Researcher: An aspartate on a helix sits in the middle of this site, with several nanobody side chains gathered around it. The target is a DUF3658 domain-containing protein from Bacillaceae.

Target sequence: MIEEELQTIYKYSQENKQILSDIERKHFEKEWLDLSNNFGTLRIWENGEIKVVAENYYDDFIIEKAKKLIGKKKGFLMCARLVGEVYGHILQYIGDSFLEYRVRKLIEKGIFEYKGSLEAMRYYSIKFK

Starting nanobody: EVQLLESGGGLVQAGDSLRLSCAASGRTFDITTVGWFRQAPGKEREFVAAIRWISGNTYYADSVKGRFTISRDNAKNTVYLQMNSLKPEDTAIYYCAAELEYHLPIPIRPSEYDYWGQGTQVTVSS

Computed backbone of the complex, before any changes:
């Protein structure tokens, strides 16, 4: 029931991205995040079907967006800016909190280092280590 | 603008191991993925393995899983292909290739890669 509803919303979203209301989008994001957090996996749409992938599936996308935003200057980039850029370019309903969770994992892996407070994404910045 | 130089090919016996290297230079900051492909006589280039430049995540063709390992040395801008338990059917020219434009899923088609090395011959005799 919940998975069928999510699958229908994801399929509809893929075909008609700008049609979903803000309320539907928020509901869909909440349900998707709840399912993902319970299993350490992520559900995405691919070729009209729900596909289960590892939770790090978008880690390389996050890294590549960080590369584009930071460039060769090797400066710090606010986490909220990075998360917003990734969120705006993903065709999936994946929420801000999940994306920040992955940024924190990339810090743990030594791909990023940070400055500021990990309290919230607006309080710290990252750069490549 | 990216230069790729393969090395490490040669003639070996079935069951032997061989390590290929792919040294990258030029616009290495912009590389997103490095892949290995191979081409046997009379056949098209086929995907062997790929590695994401920064994360180190790896991907393999079914025919080489468990025998081949792709890896990267960040300090040397070099990608390696460790080939164990080699078989005569692994005989081919091996090419490394680099992608600059990030795509999902991992690119497995030669047309998805922007820069190519000249290739190194691997020959496995029975």
């Amino acid at each position: 029931m919940i998975e069928e509803e999510l699958q229908t919303i994801y399929k509809y979203s893929q075909e008609n991205k700008q049609i979903l209301s803000d309320i539907e989008r928020k509901h869909f994001e909440k349900e998707w995040l709840d399912l993902s957090n319970n299993f350490g996996t992520l559900r995405i749409w691919e070729n009209g079907e729900i596909k289960v992938v590892a939770e790090n599936y978008y880690d390389d996308f996050i890294i590549e967006k960080a590369k584009k935003l930071i460039g060769k200057k090797k400066g710090f980039l606010m986490c909220a800016r990075l998360v917003g850029e990734v969120y705006g370019h993903i065709l999936q309903y994946i929420g801000d909190s999940f994306l920040e969770y992955r940024v924190r994992k990339l810090i743990e892996k030594g791909i990023f280092e940070y400055k500021g407070s990990l309290e919230a994404m607006r309080y710290y910045s990252i750069k490549f280590k | 603008e990216v230069q790729l130089l393969e090395s490490g090919g040669g003639l070996v016996q079935a069951g032997d191991s061989l390590r290929l290297s792919c040294a990258a230079s030029g616009r290495t900051f912009d590389i997103t993925t490095v892949g290995w492909f191979r081409q046997a006589p009379g056949k098209e280039r086929e995907f062997v393995a790929a590695i994401r430049w920064i994360s180190g995540n790896t991907y393999y063709a079914d025919s080489v899983k468990g025998r081949f390992t792709i890896s990267r040395d960040n300090a040397k801008n070099t990608v390696y292909l460790q080939m164990n338990s080699l078989k005569p059917e692994d005989t081919a020219i091996y090419y490394c290739a680099a992608e600059l434009e990030y795509h999902l899923p991992i690119p497995i088609r030669p047309s998805e890669y922007d820069y190519w090395g000249q290739g190194t011959q691997v020959t496995v005799s029975s």

How do the two meet?

Modeller: The structures and binding outcomes here are all computed, and none is measured. Numbering is sequential along each chain and follows no antibody scheme. That aspartate is target Asp60. The binder's Ser55 and Asn57 hydrogen-bond to it, while Arg52 and Tyr102 rest against it. To one side, CDR1 meets target Glu64 and Lys67; to the other, CDR3 reaches target Tyr57 and Tyr58.

Researcher: Is the first step, Thr32Val in CDR1, a gain or a loss for binding?

Modeller: A predicted gain. Both side chains lie against target Glu64. Valine keeps threonine's shape but trades its hydroxyl for a methyl, which may better suit the glutamate's hydrocarbon stem. This variant becomes the template, the best design so far, on which further mutations are made.

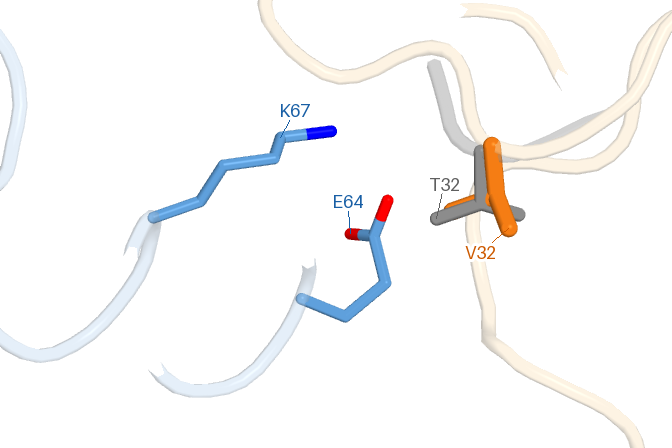
Thr32Val beside target Glu64 and Lys67, with the old side chain gray, the new one orange and target residues blue. Throughout, dashed lines are the polar contacts of just the one model drawn; the description keeps to bonds found in a majority of the models.

Researcher: Does Ile54Gly in CDR2 hurt binding?

Modeller: Yes, predicted binding suffers. Isoleucine nestles against target Ile63 and Lys67, whereas glycine only grazes Asp60, Ile63 and Ile111. Binder Ser55 gains a backbone hydrogen bond to Asp60, but that apparently cannot replace the hydrophobic contact. Ile54 stays.

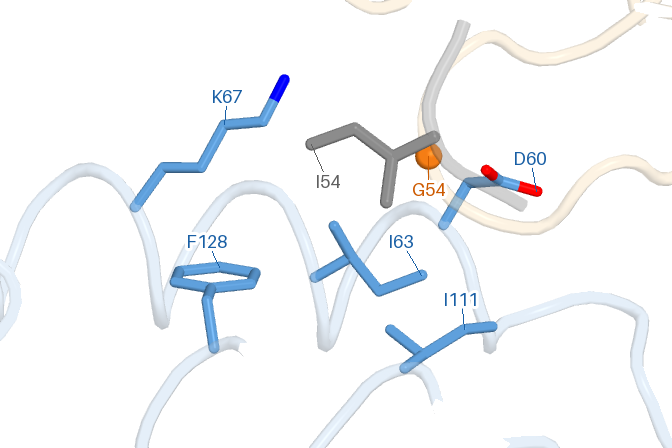
Ile54Gly with target Asp60, Ile63, Lys67 and Ile111.

Researcher: After Phe29Asp, Asp30Asn and Ile31Val together in CDR1, how well does it bind?

Modeller: Less well, by prediction. In the template, Phe29 lies against target Lys67, Gly71 and Lys72, Asp30 brushes Lys67, and Phe29 and Ile31 make backbone hydrogen bonds to that lysine. None of the replacements holds a lasting contact, and binder Val32 leaves Glu64. Binder Asn57 switches from target Asp60 to Asn56, and Ser55 gains a backbone hydrogen bond to target Lys109. CDR1 seems to let go, though this step cannot single out a mutation. All are dropped.

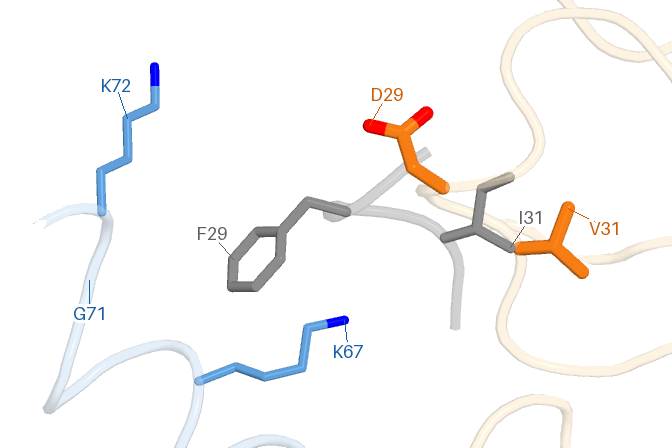
Phe29Asp and Ile31Val with target Lys67, Gly71 and Lys72.

Researcher: What does Pro105Asp in CDR3 do to affinity?

Modeller: Nothing meaningful; computed affinity holds steady. The proline has no settled partner, and the aspartate lands near target Glu46. Like charges repel, but perhaps weakly at this edge of the site. The template keeps proline.

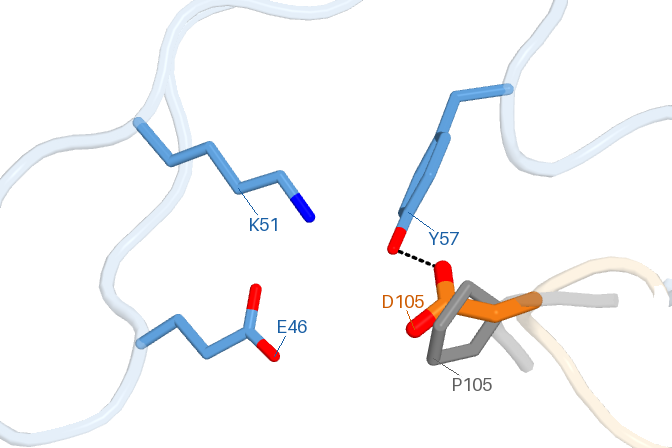
Pro105Asp with target Glu46, Lys51 and Tyr57.

Researcher: Would you call Ile54Val a gain or a loss?

Modeller: A loss in modelled binding. Valine still touches target Ile63 and adds a backbone hydrogen bond to Asp60, but no longer reaches Lys67. The nanobody shifts, bringing its Phe29 onto target Phe128 and its Ser55 to target Asn56. Binder Ile31 loses its bond to Lys67, Val32 its contact with Glu64, and Arg52 the salt bridge it makes to Asp60 in the template. Isoleucine's extra carbon may help seat the whole binder, and it stays.

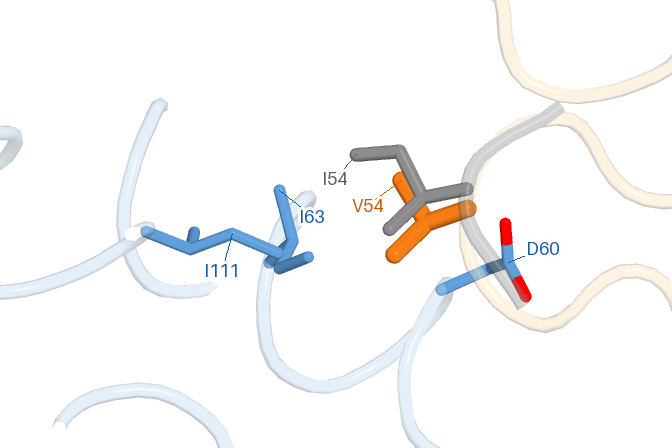
Ile54Val with target Asp60, Ile63 and Ile111, the old binder laid onto the new pose.

Researcher: Do Arg52Phe and Ser55Glu in CDR2, with Leu104Ser in CDR3, hurt binding?

Modeller: Yes, binding is expected to weaken. Phe52 rests on target Asp60 but cannot form arginine's salt bridge. Glu55 touches target Asp59, Ile63 and Ile111 and pairs with Lys109, yet puts negative charge beside Asp59 and Asp60. Ser104 gives up leucine's hold on target Tyr57 and Tyr58, although binder Pro105 moves onto both and Ile106 onto Tyr57. Binder Ile31 also loses its bond to Lys67. Poorer charge matching is plausible, but the effects cannot be separated. The template stands.

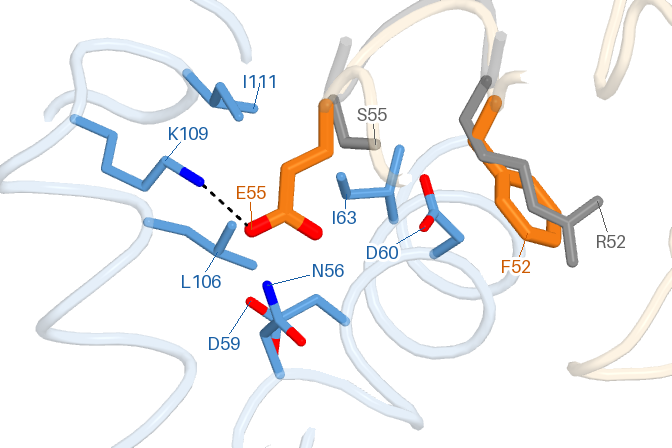
Ser55Glu and Arg52Phe with target Asp59, Asp60, Ile63, Lys109 and Ile111.

Researcher: How well does it bind after Ile31Arg, Ser55Asn and Leu104Ile, one in each CDR?

Modeller: Far less well, according to the prediction. The original residues engage target Lys67, Asp60 and the Tyr57 and Tyr58 pair, respectively. The variant cannot be placed reliably on the target, so there are no new contacts to explain the drop. None of these mutations is kept.

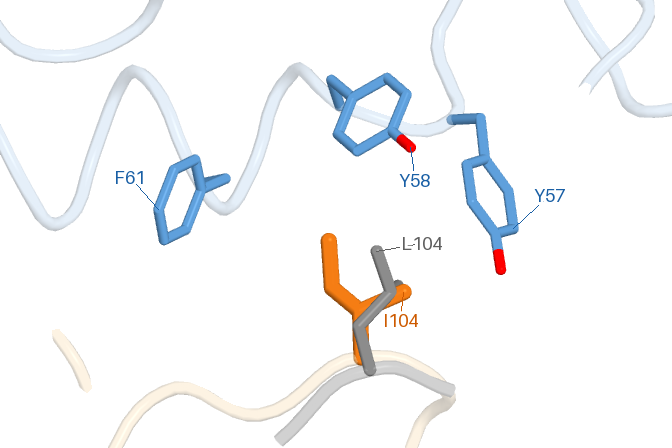
Leu104Ile with target Tyr57, Tyr58 and Phe61, the variant laid onto the earlier design's pose.

Researcher: What does Phe29Asp alone do to affinity?

Modeller: It lowers predicted affinity. Aspartate might seem a natural partner for lysines, but it only skims target Lys67 and loses the ring's contacts with Gly71 and Lys72. Binder Ile31 and Val32 disengage, and Asn57 and Ser55 turn toward target Asn56 and Lys109, as in the combined CDR1 step. This mutation alone thus reproduces much of that disruption. The lysines' long stems probably want a broad nonpolar surface. Phe29 stays.

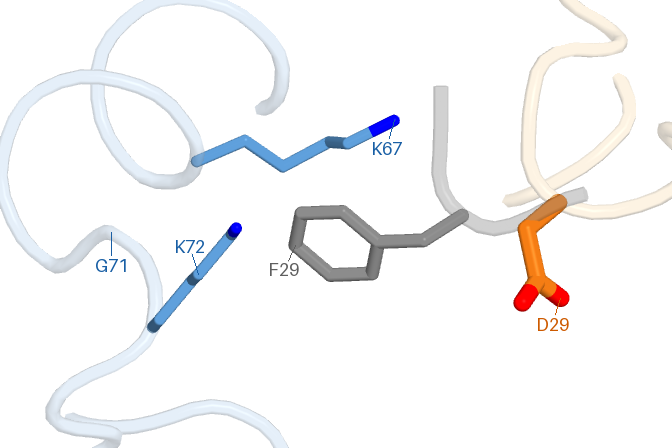
Phe29Asp with target Lys67, Gly71 and Lys72.

Researcher: Is Ser55Arg a gain or a loss, in your view?

Modeller: A large predicted loss. Serine hydrogen-bonds to target Asp60, while the arginine variant finds no convincing placement. Positive charge ought to suit the nearby aspartates, so bulk may be the obstacle. The template is unchanged.

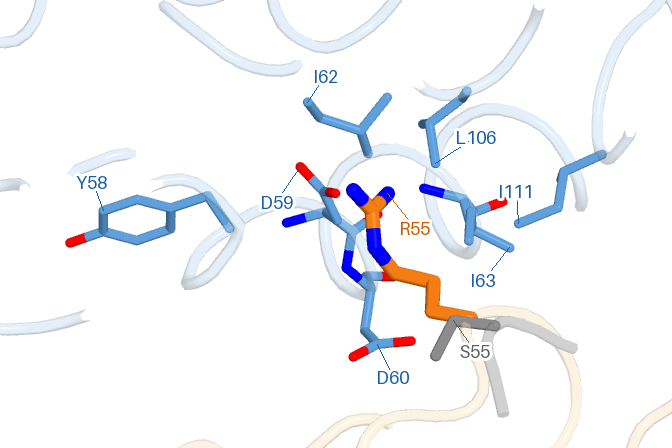
Ser55Arg with target Asp59, Asp60, Ile63 and Ile111, the variant laid onto the earlier design's pose.

Researcher: Does Val32Ile hurt binding?

Modeller: Yes, modelled binding suffers badly. Valine sits against target Glu64, but isoleucine hardly meets it, and neighboring binder Ile31 loses its backbone bond to target Lys67. There may be room for threonine or valine but not for another carbon. Val32 remains.

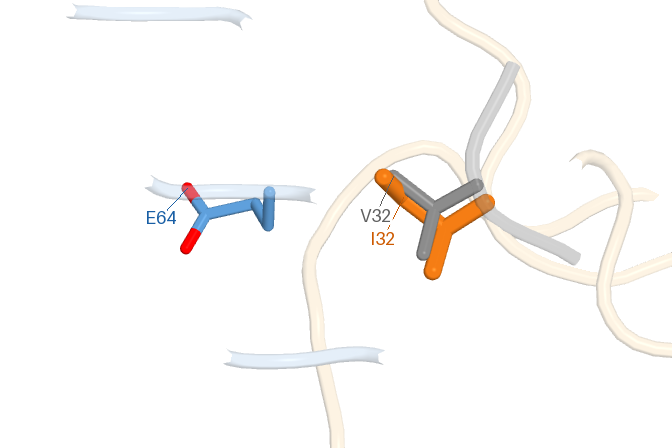
Val32Ile with target Glu64.

Researcher: After Ser55Ile, how well does the nanobody bind?

Modeller: Much less well than the template, as computed. Isoleucine lacks the hydroxyl that serine offers target Asp60, and no trustworthy arrangement of the complex emerges. Taken with arginine, this suggests the position needs a small polar side chain. Serine stays.

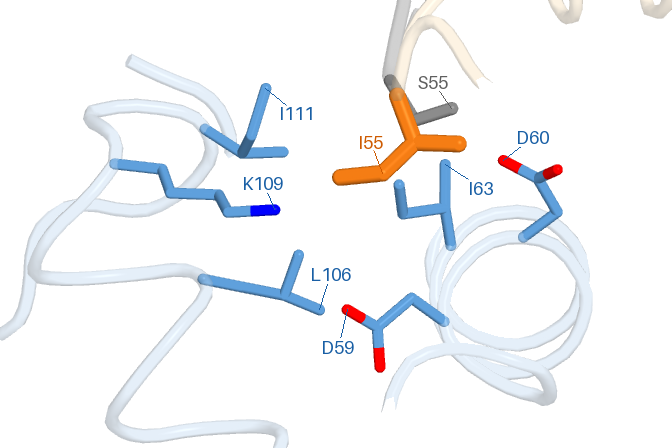
Ser55Ile with target Asp59, Asp60, Ile63 and Lys109.

Researcher: What does Phe29Trp do to affinity?

Modeller: It raises predicted affinity. Tryptophan keeps the backbone bond to target Lys67 and the contacts with Lys67 and Lys72, and exchanges Gly71 for Lys74 and Phe128. Binder Ile54 slips off Lys67, but the larger ring probably more than compensates by covering lysine stems and an aromatic neighbor. Trp29 joins Val32 in the template.

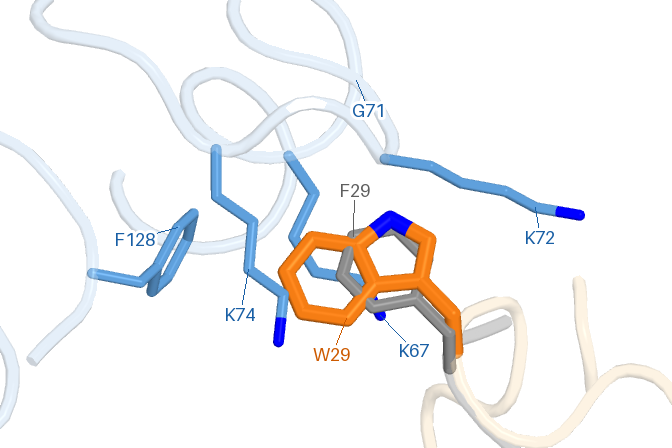
Phe29Trp with target Lys67, Gly71, Lys72, Lys74 and Phe128.

Researcher: Is Asn57Tyr in CDR2 a gain or a loss?

Modeller: A large loss in computed binding. Asparagine's hydrogen bond to target Asp60 goes, and the tyrosine finds no stable partner. Binder Arg52 also loses its salt bridge to Asp60, and Trp29 its contact with target Lys74. In these surroundings the ring may unsettle its neighbors. The template keeps asparagine.

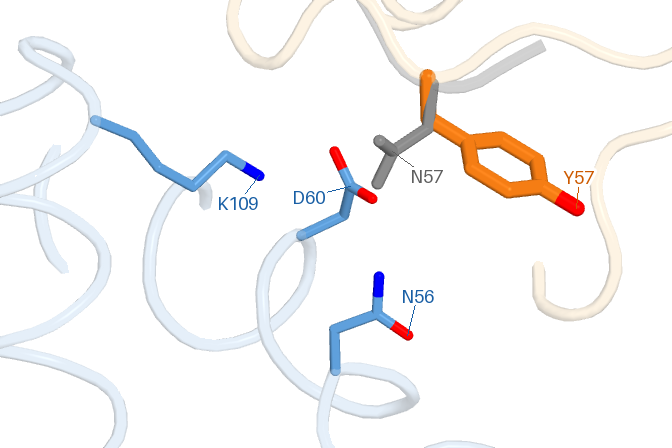
Asn57Tyr with target Asn56, Asp60 and Lys109.

Researcher: Does Asn57Leu hurt binding?

Modeller: No, it is predicted to be essentially neutral. Leucine only brushes target Asn56 and Asp60, and binder Trp29 again leaves Lys74. That contact and asparagine's hydrogen bond therefore look dispensable, so tyrosine's cost may lie more in the broken salt bridge. Leucine is not carried forward.

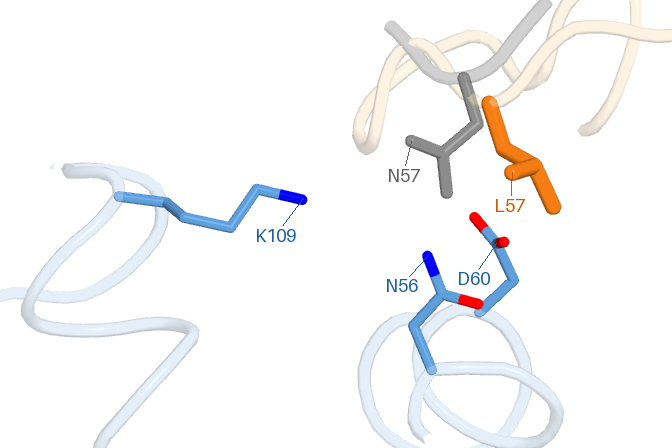
Asn57Leu with target Asn56, Asp60 and Lys109.

Researcher: How well does it bind after Ile54Phe?

Modeller: Far less well, by prediction. In this template isoleucine touches target Ile63, and phenylalanine touches both Ile63 and Lys67, so the contacts do not explain the drop. With glycine and valine also falling short, isoleucine's particular size and shape may matter. It is retained.

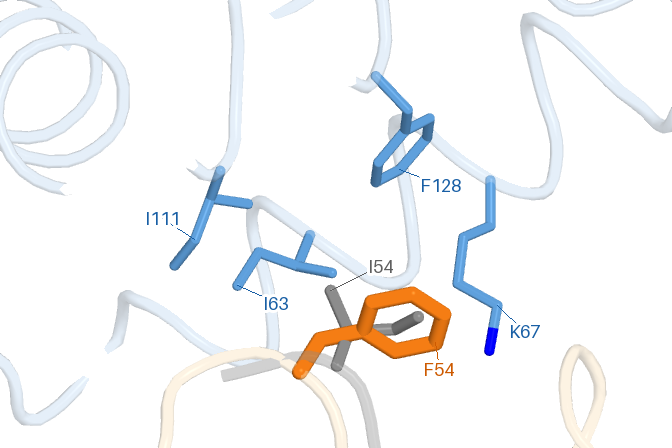
Ile54Phe with target Ile63, Lys67, Ile111 and Phe128.

Researcher: What do Asn57Tyr and Tyr59Asn in CDR2, with Tyr102Met in CDR3, do to affinity?

Modeller: Together they raise modelled affinity, and all enter the template. Binder Tyr57 gives up asparagine's bond to Asp60, but now lies against target Asn56, Asp59 and Lys109 and hydrogen-bonds to Asp59. Binder position 59 has no lasting target contact before or after. Met102 covers target Asp60, Phe61 and Glu64 as tyrosine does, and binder Ile54 regains Lys67 and Phe128. Since Asn57Tyr alone is so costly, one or both companions may give its ring room to settle, but neither is isolated.

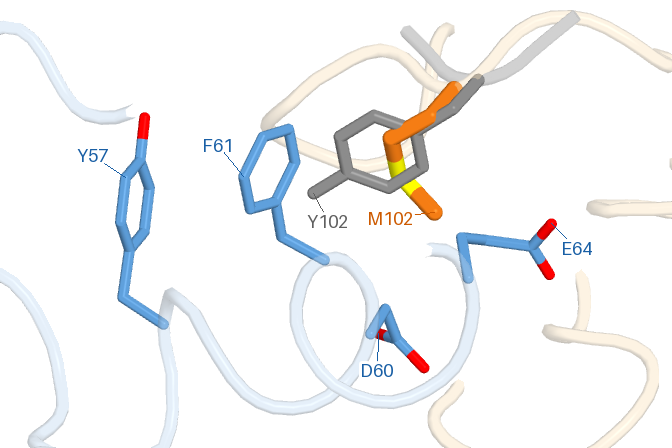
Tyr102Met with target Tyr57, Asp60, Phe61 and Glu64.

Researcher: Which design comes out best overall?

Modeller: This one, carrying Phe29Trp, Thr32Val, Asn57Tyr, Tyr59Asn and Tyr102Met. Its predicted binding is far better than the starting nanobody's, with moderate confidence in the interface.

Final sequence: EVQLLESGGGLVQAGDSLRLSCAASGRTWDIVTVGWFRQAPGKEREFVAAIRWISGYTNYADSVKGRFTISRDNAKNTVYLQMNSLKPEDTAIYYCAAELEMHLPIPIRPSEYDYWGQGTQVTVSS

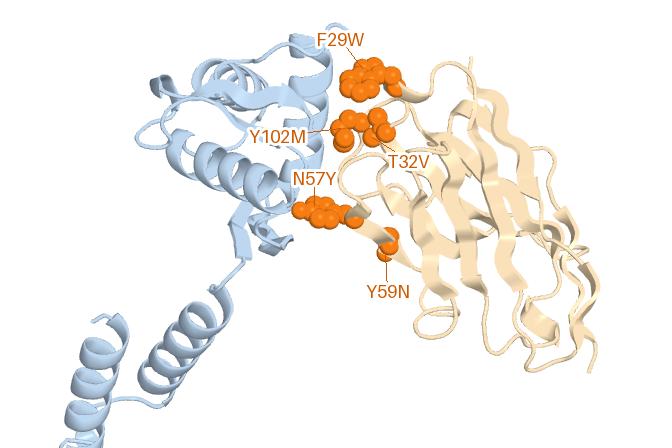
The whole final complex, with the target pale blue, the binder pale orange and side chains that differ from the start as orange spheres.

Researcher: So what does this target want from a binder?

Modeller: In CDR1, the predictions favor a large aromatic at 29 against target Lys67 and Phe128, backbone hydrogen bonds from 29 and 31 to that lysine, and a compact valine at 32 against Glu64. In CDR2, they favor isoleucine at 54 on target Ile63 and a small serine at 55 bonding to Asp60. The best design also keeps Arg52 paired with Asp60 and Leu104 on target Tyr57, Tyr58 and Phe61, though neither is mutated alone. Tyrosine at binder position 57 is favored only in the company of Asn59 and Met102.

The predictions argue against aspartate at 29, isoleucine at 32, smaller or aromatic replacements at 54, and bulk at 55. Opposite charge alone does not appear to earn a side chain a place here: it also has to fit.